Engineer: The target is a hemerythrin-like domain-containing protein from Sulfuricurvum: MATGLEWSEEYRLGISGIDAQHEHLFEIVGRIAALDALTSTKEELKAILGELNSYMSEHFRDEEIYMRRIGFPAYEYHRNLHHEIIEFVNQSITTSPTLAMIRTKLKFIIKKALIDHIVTEDMKYKLYAETLKDYVDECTVELD

The starting minibinder is: GRRFFREFAEFLDEASEDFFEIVEEELERDPDAGEELEAYLEDFYRFAFRQFDLLKARARRGGPVDEERLRRLFERKKRELRRAVRGR

This is the structural model for those sequences.
Amino acid sequence: MATGLEWSEEYRLGISGIDAQHEHLFEIVGRIAALDALTSTKEELKAILGELNSYMSEHFRDEEIYMRRIGFPAYEYHRNLHHEIIEFVNQSITTSPTLAMIRTKLKFIIKKALIDHIVTEDMKYKLYAETLKDYVDECTVELD
Amino acid sequence: GRRFFREFAEFLDEASEDFFEIVEEELERDPDAGEELEAYLEDFYRFAFRQFDLLKARARRGGPVDEERLRRLFERKKRELRRAVRGR
């Protein structure tokens, strides 16, 4: 039932471009959680992980652009967290021998590295942006 | 702080490999134990995540990370699970 990897409206930051990307990350992650140890293959897992890694990289780049545009003071710290997340996820791929073990391990690592980051660290730049929003009501224009 | 994820990831990889070996050996011995052994895997990772959260909270307050104590806690947890697996 609940894997801890499902999108929840409480995760919404209110920054429409970023929120859409977060929702899509949850969709990709959900496909990892849905793999079947008996019928799925390591090739299928590898393909989804490639998609996750590519999309995380694009998403983090867009977040970093946004954070720079708004002048987020902790930008460098946040960018370093992004590097650590990608490294953490990639490291866990290379150390497990079976699909079931990799899937179980990735569920917990993704929860701790990616999901908790979205819920806690991304909220910080959203809160900073809200101090600026008193002057600008259309956040989606700034992502373009 | 700055290497917190890296240090924990390395530690978790080492600890989880040991535990995965225990589970694999028992599944080979008793293929019908899958559901029970899966519950032990979940318990192990739930314990690990709790330790991660506690370490992160301690680091935010400037507290030291006691790696020797952490290692002992994980070894104790693995001994508990090994006993549970063997005592089924």

Analyst: Every structure and outcome here comes from computational prediction, not from an assay.

Engineer: Would the binder bind better or worse after G1M+F20Y?

Analyst: Better, by prediction, so this mutant becomes the incumbent. In the binder's opening loop, M1 grazes target Y77, where glycine had no lasting contact. In helix 1, Y20 rests on target M101 as the phenylalanine did, and binder R2 now meets target N80. The extra contact near the chain's start may help, but neither substitution can be credited alone.

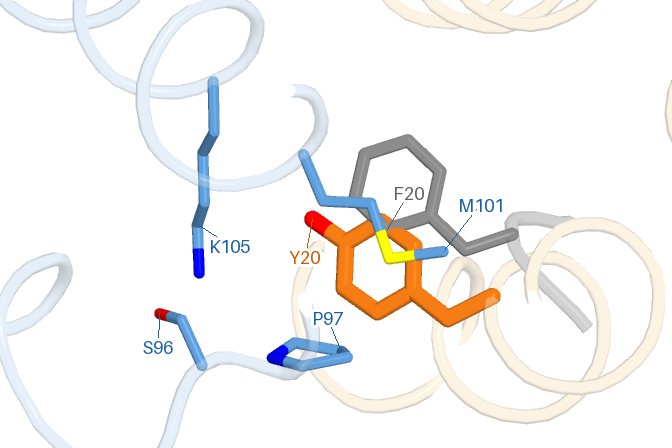
F20Y beside target S96, P97, M101 and K105, with the old side chain gray, the new one orange and target residues blue. In every panel, a dashed line is a polar contact in that particular model; the text goes by what most predictions agree on, which may be fewer bonds.

Engineer: Is R3G+A9G a neutral change as far as binding goes?

Analyst: No, it is predicted to be beneficial, and both substitutions are kept. Loop residue 3, previously free of the target, now brushes its E84. In helix 1, A9 lay against target F88, while G9 only skims F88 and Q91. Binder F4 gains a backbone hydrogen bond to target E84, and binder D13 bonds to target T95, though the R2 contact goes. Removing side chains may let this stretch settle closer.

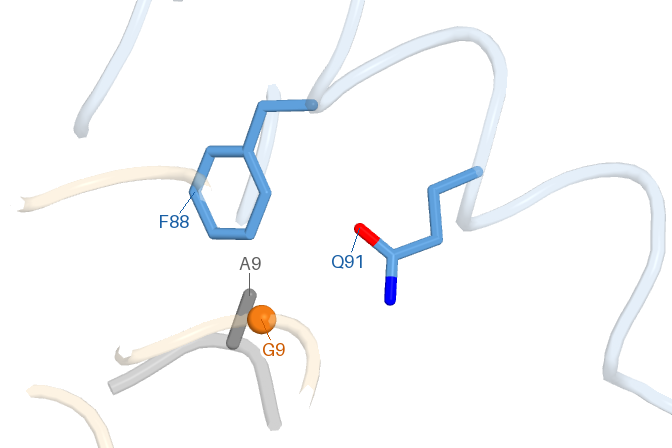
A9G with target F88 and Q91.

Engineer: In which direction does F8L+R60I shift affinity for the target?

Analyst: Downward; predicted affinity drops, and the incumbent stays. In helix 1, L8 actually sits more fully on target F88 than F8 did, while position 60 in helix 2 has no stable contact either way. Binder D13 loses its hydrogen bonds to target Q91 and T95. The contacts do not show which substitution is responsible.

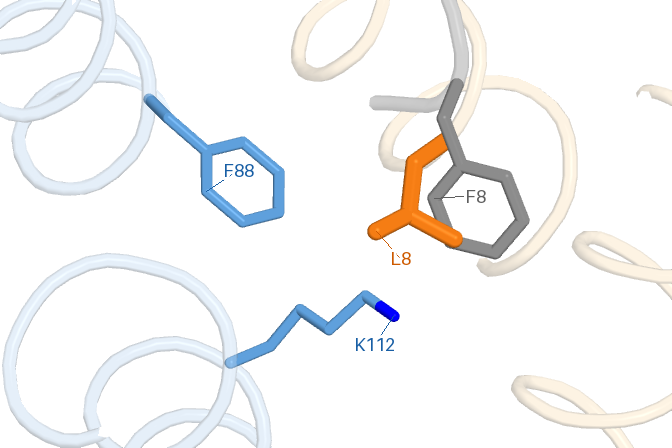
F8L with target F88 and K112.

Engineer: Is binding enhanced in the G9M+R60I mutant?

Analyst: No, modelled binding is diminished, so neither is kept. M9 reaches target F88 and I109, and I60 again finds no partner. However, binder F4 and F5 lose their backbone hydrogen bonds to target E84, and F5 leaves target I85. A long side chain at 9 may prop the start of helix 1 away, although R60I could share the blame.

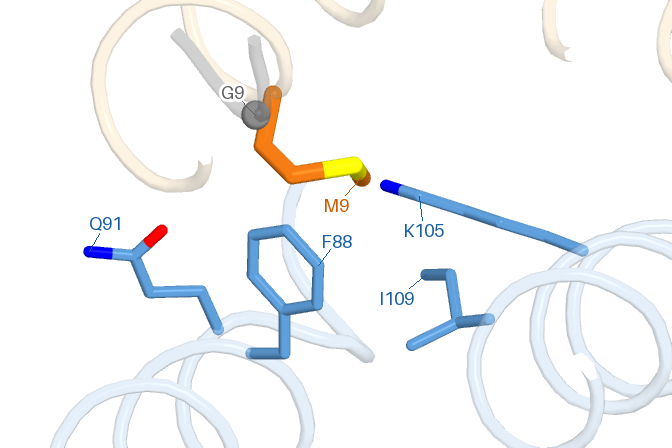
G9M with target F88, Q91, K105 and I109.

Engineer: Would binding be better or worse after L41N?

Analyst: Better, the prediction says, and this is the new incumbent. Leucine and asparagine at this helix 2 position both lie against target M101. Elsewhere, binder F8 and F52 close onto target F88, while binder D13 loses its hydrogen bond to target Q91. The smaller, polar residue may allow a seating that favors the aromatic cluster, but its own contact does not explain the gain.

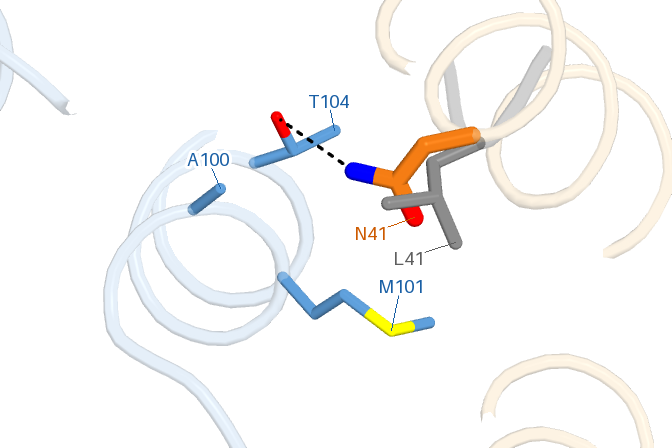
L41N with target A100, M101 and T104.

Engineer: Is D53V neutral for binding?

Analyst: No, it is predicted to be severely detrimental, and it is discarded. D53 in binder helix 2 forms a salt bridge with target K112. Valine cannot pair with that charge, and the mutant has no reliable placement on the target, so its contacts cannot be read. The bridge appears to be an important anchor.

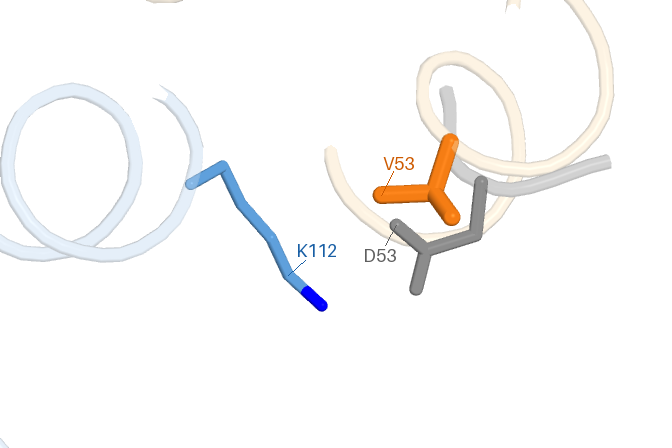
D53V with target K112, the mutant laid onto the earlier design's pose.

Engineer: Which way does E10K+N41M move affinity?

Analyst: Downward; affinity is expected to fall, so the incumbent stands. Position 10 in helix 1 only grazes target Q91 with either charge. M41 adds target A100 to its M101 contact, and binder G9 and D13 gain hydrogen bonds to target Q91. Yet binder F8 and F52 lose their packing on target F88. That aromatic packing may be worth more than the additions, though the two substitutions cannot be separated.

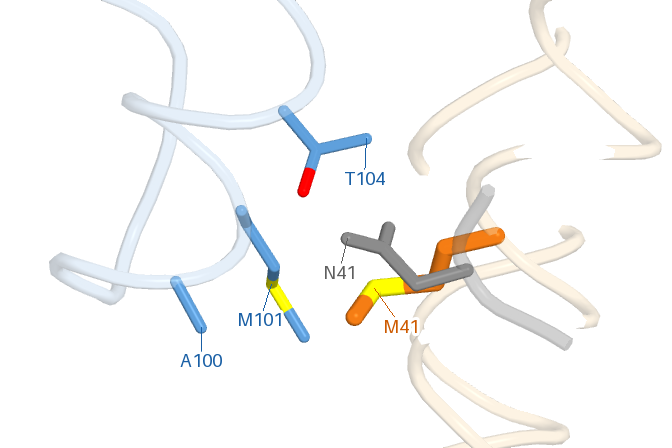
N41M with target A100, M101 and T104.

Engineer: Does Y45L enhance binding?

Analyst: No, predicted binding is greatly diminished, and tyrosine stays. Y45 in helix 2 lies against target K105 and F108, where a broad ring can cover both a lysine's carbon chain and another ring. Leucine merely brushes target T104 and K107. The binder shifts, with F8 moving from target F88 to F108, Y20 leaving target P97, and D53 approaching the like charge of target D116. The ring seems to set the binder's position.

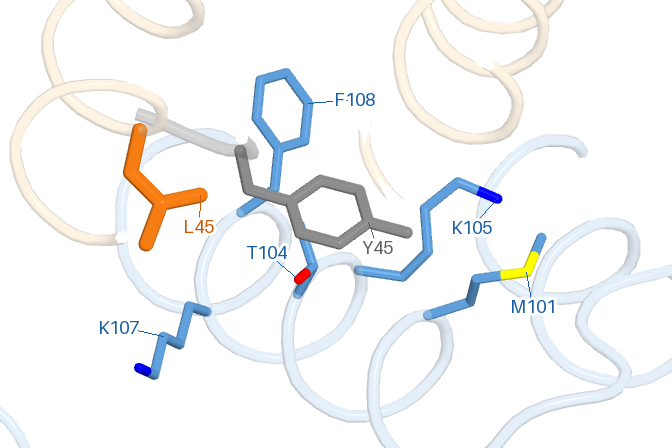
Y45L with target M101, T104, K105, K107 and F108.

Engineer: Would the binder do better or worse with E10D+Y45S?

Analyst: Far worse, according to the prediction, and both are dropped. D10 gains a hydrogen bond to target Q91, but S45 gives up target K105 and F108 for a faint touch on K107. The binder slides again, putting its F5 and F8 on target F108. Losing the tyrosine is the likelier cause, given Y45L, although this pair does not isolate it.

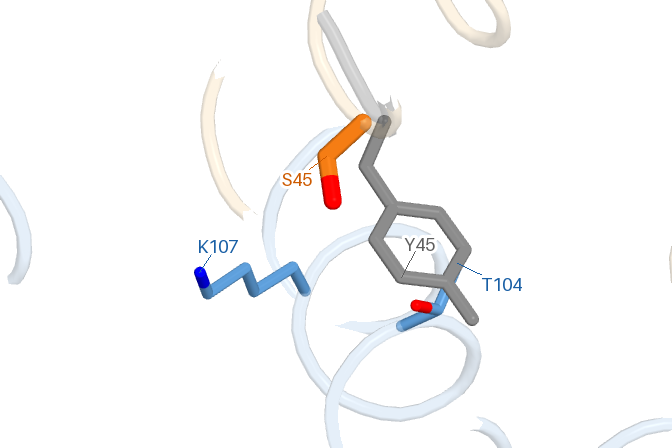
Y45S with target T104 and K107, the old binder laid onto the new pose.

Engineer: Is E17K a neutral change?

Analyst: Yes, it is computed to be about neutral, and the incumbent is unchanged. E17 in helix 1 only skims target T95, and lysine holds no lasting contact. Binder G3 loses a backbone hydrogen bond to target E84, and binder F52 leaves target F88, at no evident cost. Tolerance of a charge reversal suggests a peripheral position.

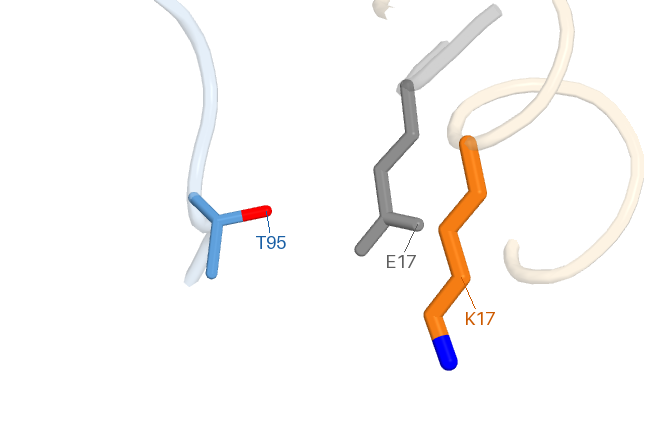
E17K with target T95.

Engineer: In which direction does F8A shift affinity?

Analyst: Sharply downward in the prediction, so F8 stays. Its ring reaches from helix 1 to target F88, which alanine cannot do. Binder F5 also loses target I85, and binder F52 loses target F88 and K112, while binder E42 gains target F108. F8 probably supports the neighboring aromatic side chains as well as making its own contact.

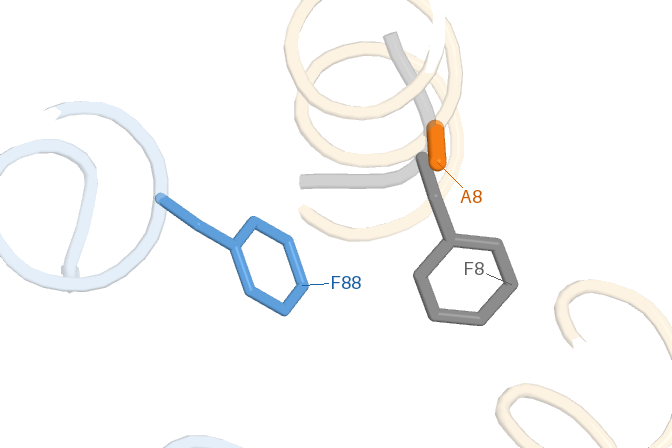
F8A with target F88.

Engineer: Is binding enhanced by Y45E?

Analyst: No, it is expected to be much weaker, and the mutant is set aside. Glutamate forms a salt bridge with target K107 in place of the ring's packing on K105 and F108. The binder moves, and its F8, Y20 and N41 come off target F88, P97 and M101, respectively. A new charge pair apparently cannot replace that ring.

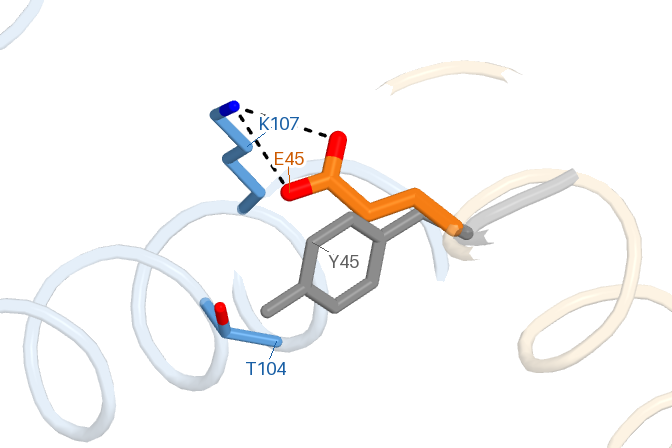
Y45E with target T104 and K107, the old binder laid onto the new pose.

Engineer: Would binding be better or worse after F52Y?

Analyst: Worse, as modelled, so phenylalanine remains. F52 in helix 2 touches both target F88 and K112, whereas tyrosine keeps only K112. The added hydroxyl may be poorly suited to the nonpolar cluster. The lost contact alone is an incomplete explanation, since E17K loses it without penalty.

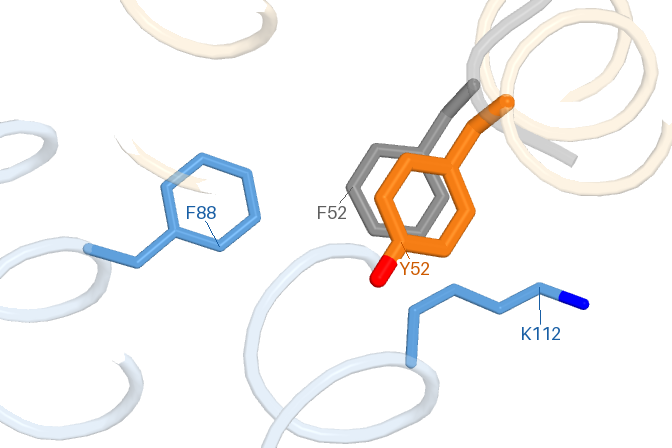
F52Y with target F88 and K112.

Engineer: Is Y45Q neutral as far as binding goes?

Analyst: No, it is predicted to be highly detrimental and is not kept. Glutamine hydrogen-bonds to target T104 and K107 instead of covering K105 and F108. Once more the binder is displaced, its F5 and F8 landing on target F108. Polar bonds seem no better a replacement for the aromatic surface than leucine is.

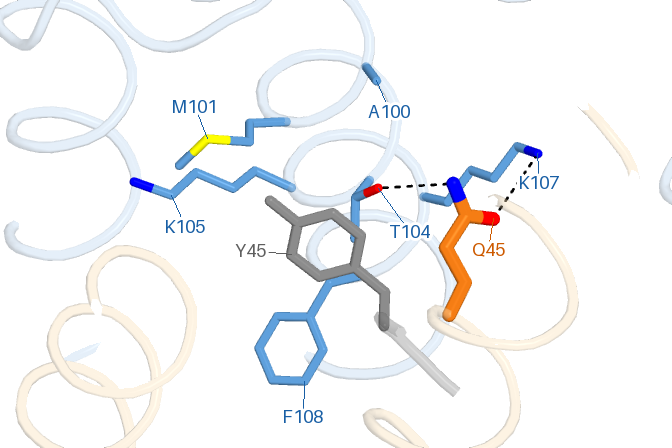
Y45Q with target A100, M101, T104, K105, K107 and F108.

Engineer: Which way does Y20L shift affinity?

Analyst: Neither way; predicted affinity is about the same, and the incumbent keeps Y20. The tyrosine rests on P97 in a target loop, while leucine lightly touches T95, S96 and P97. Binder F5 loses target I85. An aromatic ring does not appear essential at position 20.

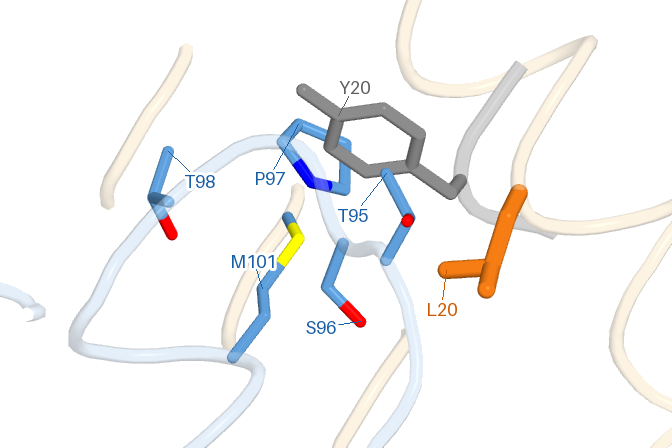
Y20L with target T95, S96, P97, T98 and M101.

Engineer: Does L12Y+Y20S enhance binding?

Analyst: No, computed binding is greatly diminished, and neither is retained. In helix 1, L12 only grazed target K105, and Y12 now presses on target F108. S20 loses the contact with target P97, and binder F52 leaves target F88. Serine may be too small to reach the loop, or Y12 may crowd the central interface; the pair cannot tell us which.

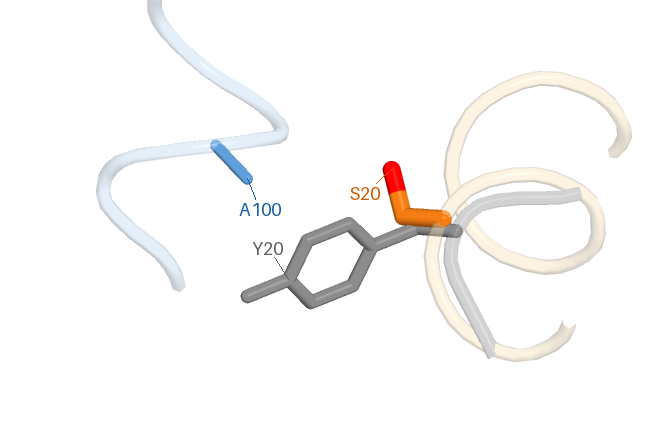
Y20S with target A100, the old binder laid onto the new pose.

Engineer: Would the binder bind better or worse after F5I?

Analyst: Neither; it is predicted to be similar, so F5 stays. Isoleucine at this helix 1 position keeps the backbone hydrogen bond to target E84 and the packing on E84 and F88, but loses I85 and A113. Binder R6 gains a salt bridge with target E87, and binder L12 meets target F88 as F52 leaves it. Gains and losses may balance.

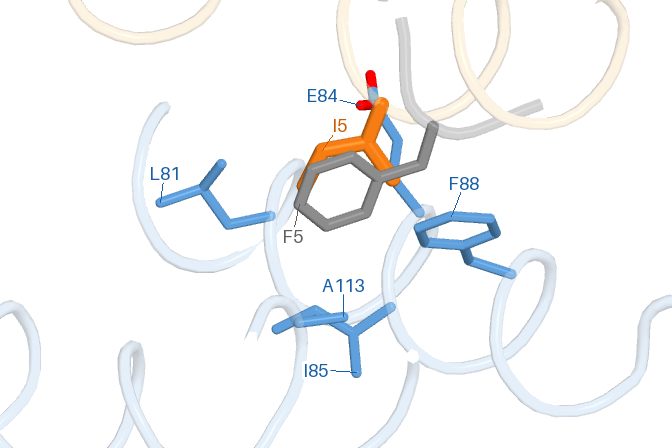
F5I with target L81, E84, I85, F88 and A113.

Engineer: Is D13S a neutral change?

Analyst: No, it is predicted to be beneficial, and the mutant becomes the incumbent. D13 in helix 1 had a salt bridge with target K105, while serine has no persistent contact, and binder F5 loses target I85. These contacts do not explain the gain. Possibly the bridge did not repay the cost of partly removing water from the aspartate.

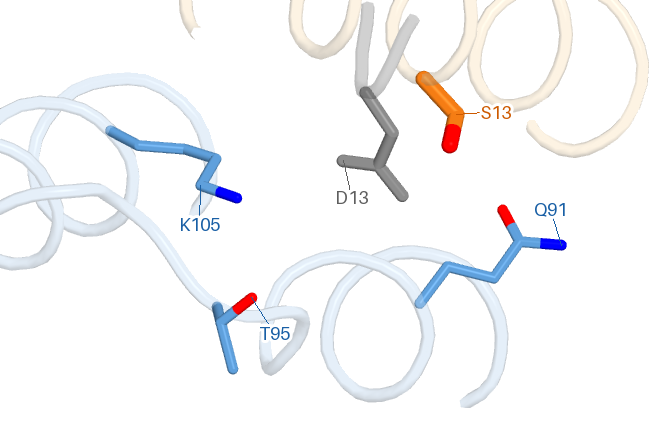
D13S with target Q91, T95 and K105.

Engineer: Which design is best overall?

Analyst: The one carrying G1M+R3G+A9G+D13S+F20Y+L41N. It is predicted to bind far better than the start, with a confidently modelled interface: MRGFFREFGEFLSEASEDFYEIVEEELERDPDAGEELEAYNEDFYRFAFRQFDLLKARARRGGPVDEERLRRLFERKKRELRRAVRGR

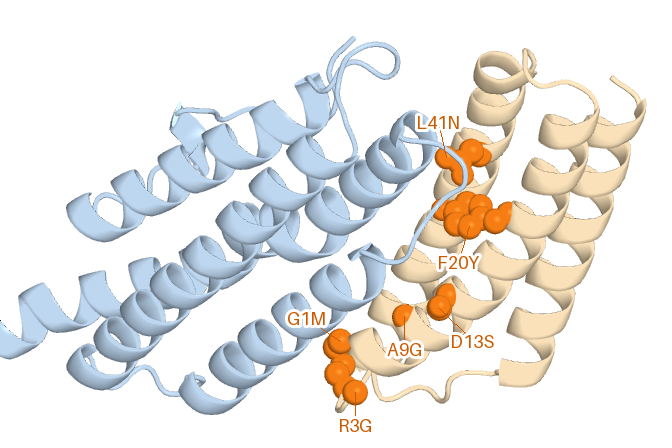
The whole final complex, with the target pale blue, the binder pale orange and side chains that differ from the start as orange spheres.

Engineer: What does this target want from a binder?

Analyst: The predictions favor a nonpolar, largely aromatic face over target F88, F108 and I109, supplied by binder F5, F8, L12, Y45 and F49. They favor tyrosine at 45, against target K105 and F108, although no other aromatic is tried there. They also prefer phenylalanine at 8 and 52, and aspartate at 53 to pair with target K112. F49 is central but never varied.

The edges look more tolerant. The backbone at binder positions 3 and 5 hydrogen-bonds to target E84, and isoleucine can serve at 5. Tyrosine or leucine suits position 20, by target P97. Smaller polar residues are favored at 13 and 41, and glycine at 9 fits, though that evidence comes only from paired substitutions. Binder R60 ends up bridging to target E121, and both mutants containing R60I fare worse.

The predictions argue against removing the rings at 8 or 45, losing the charge at 53, or adding a hydroxyl at 52, and less certainly against methionine at 9 or 41. They also disfavor gaining hydrogen bonds or salt bridges at the expense of the aromatic packing.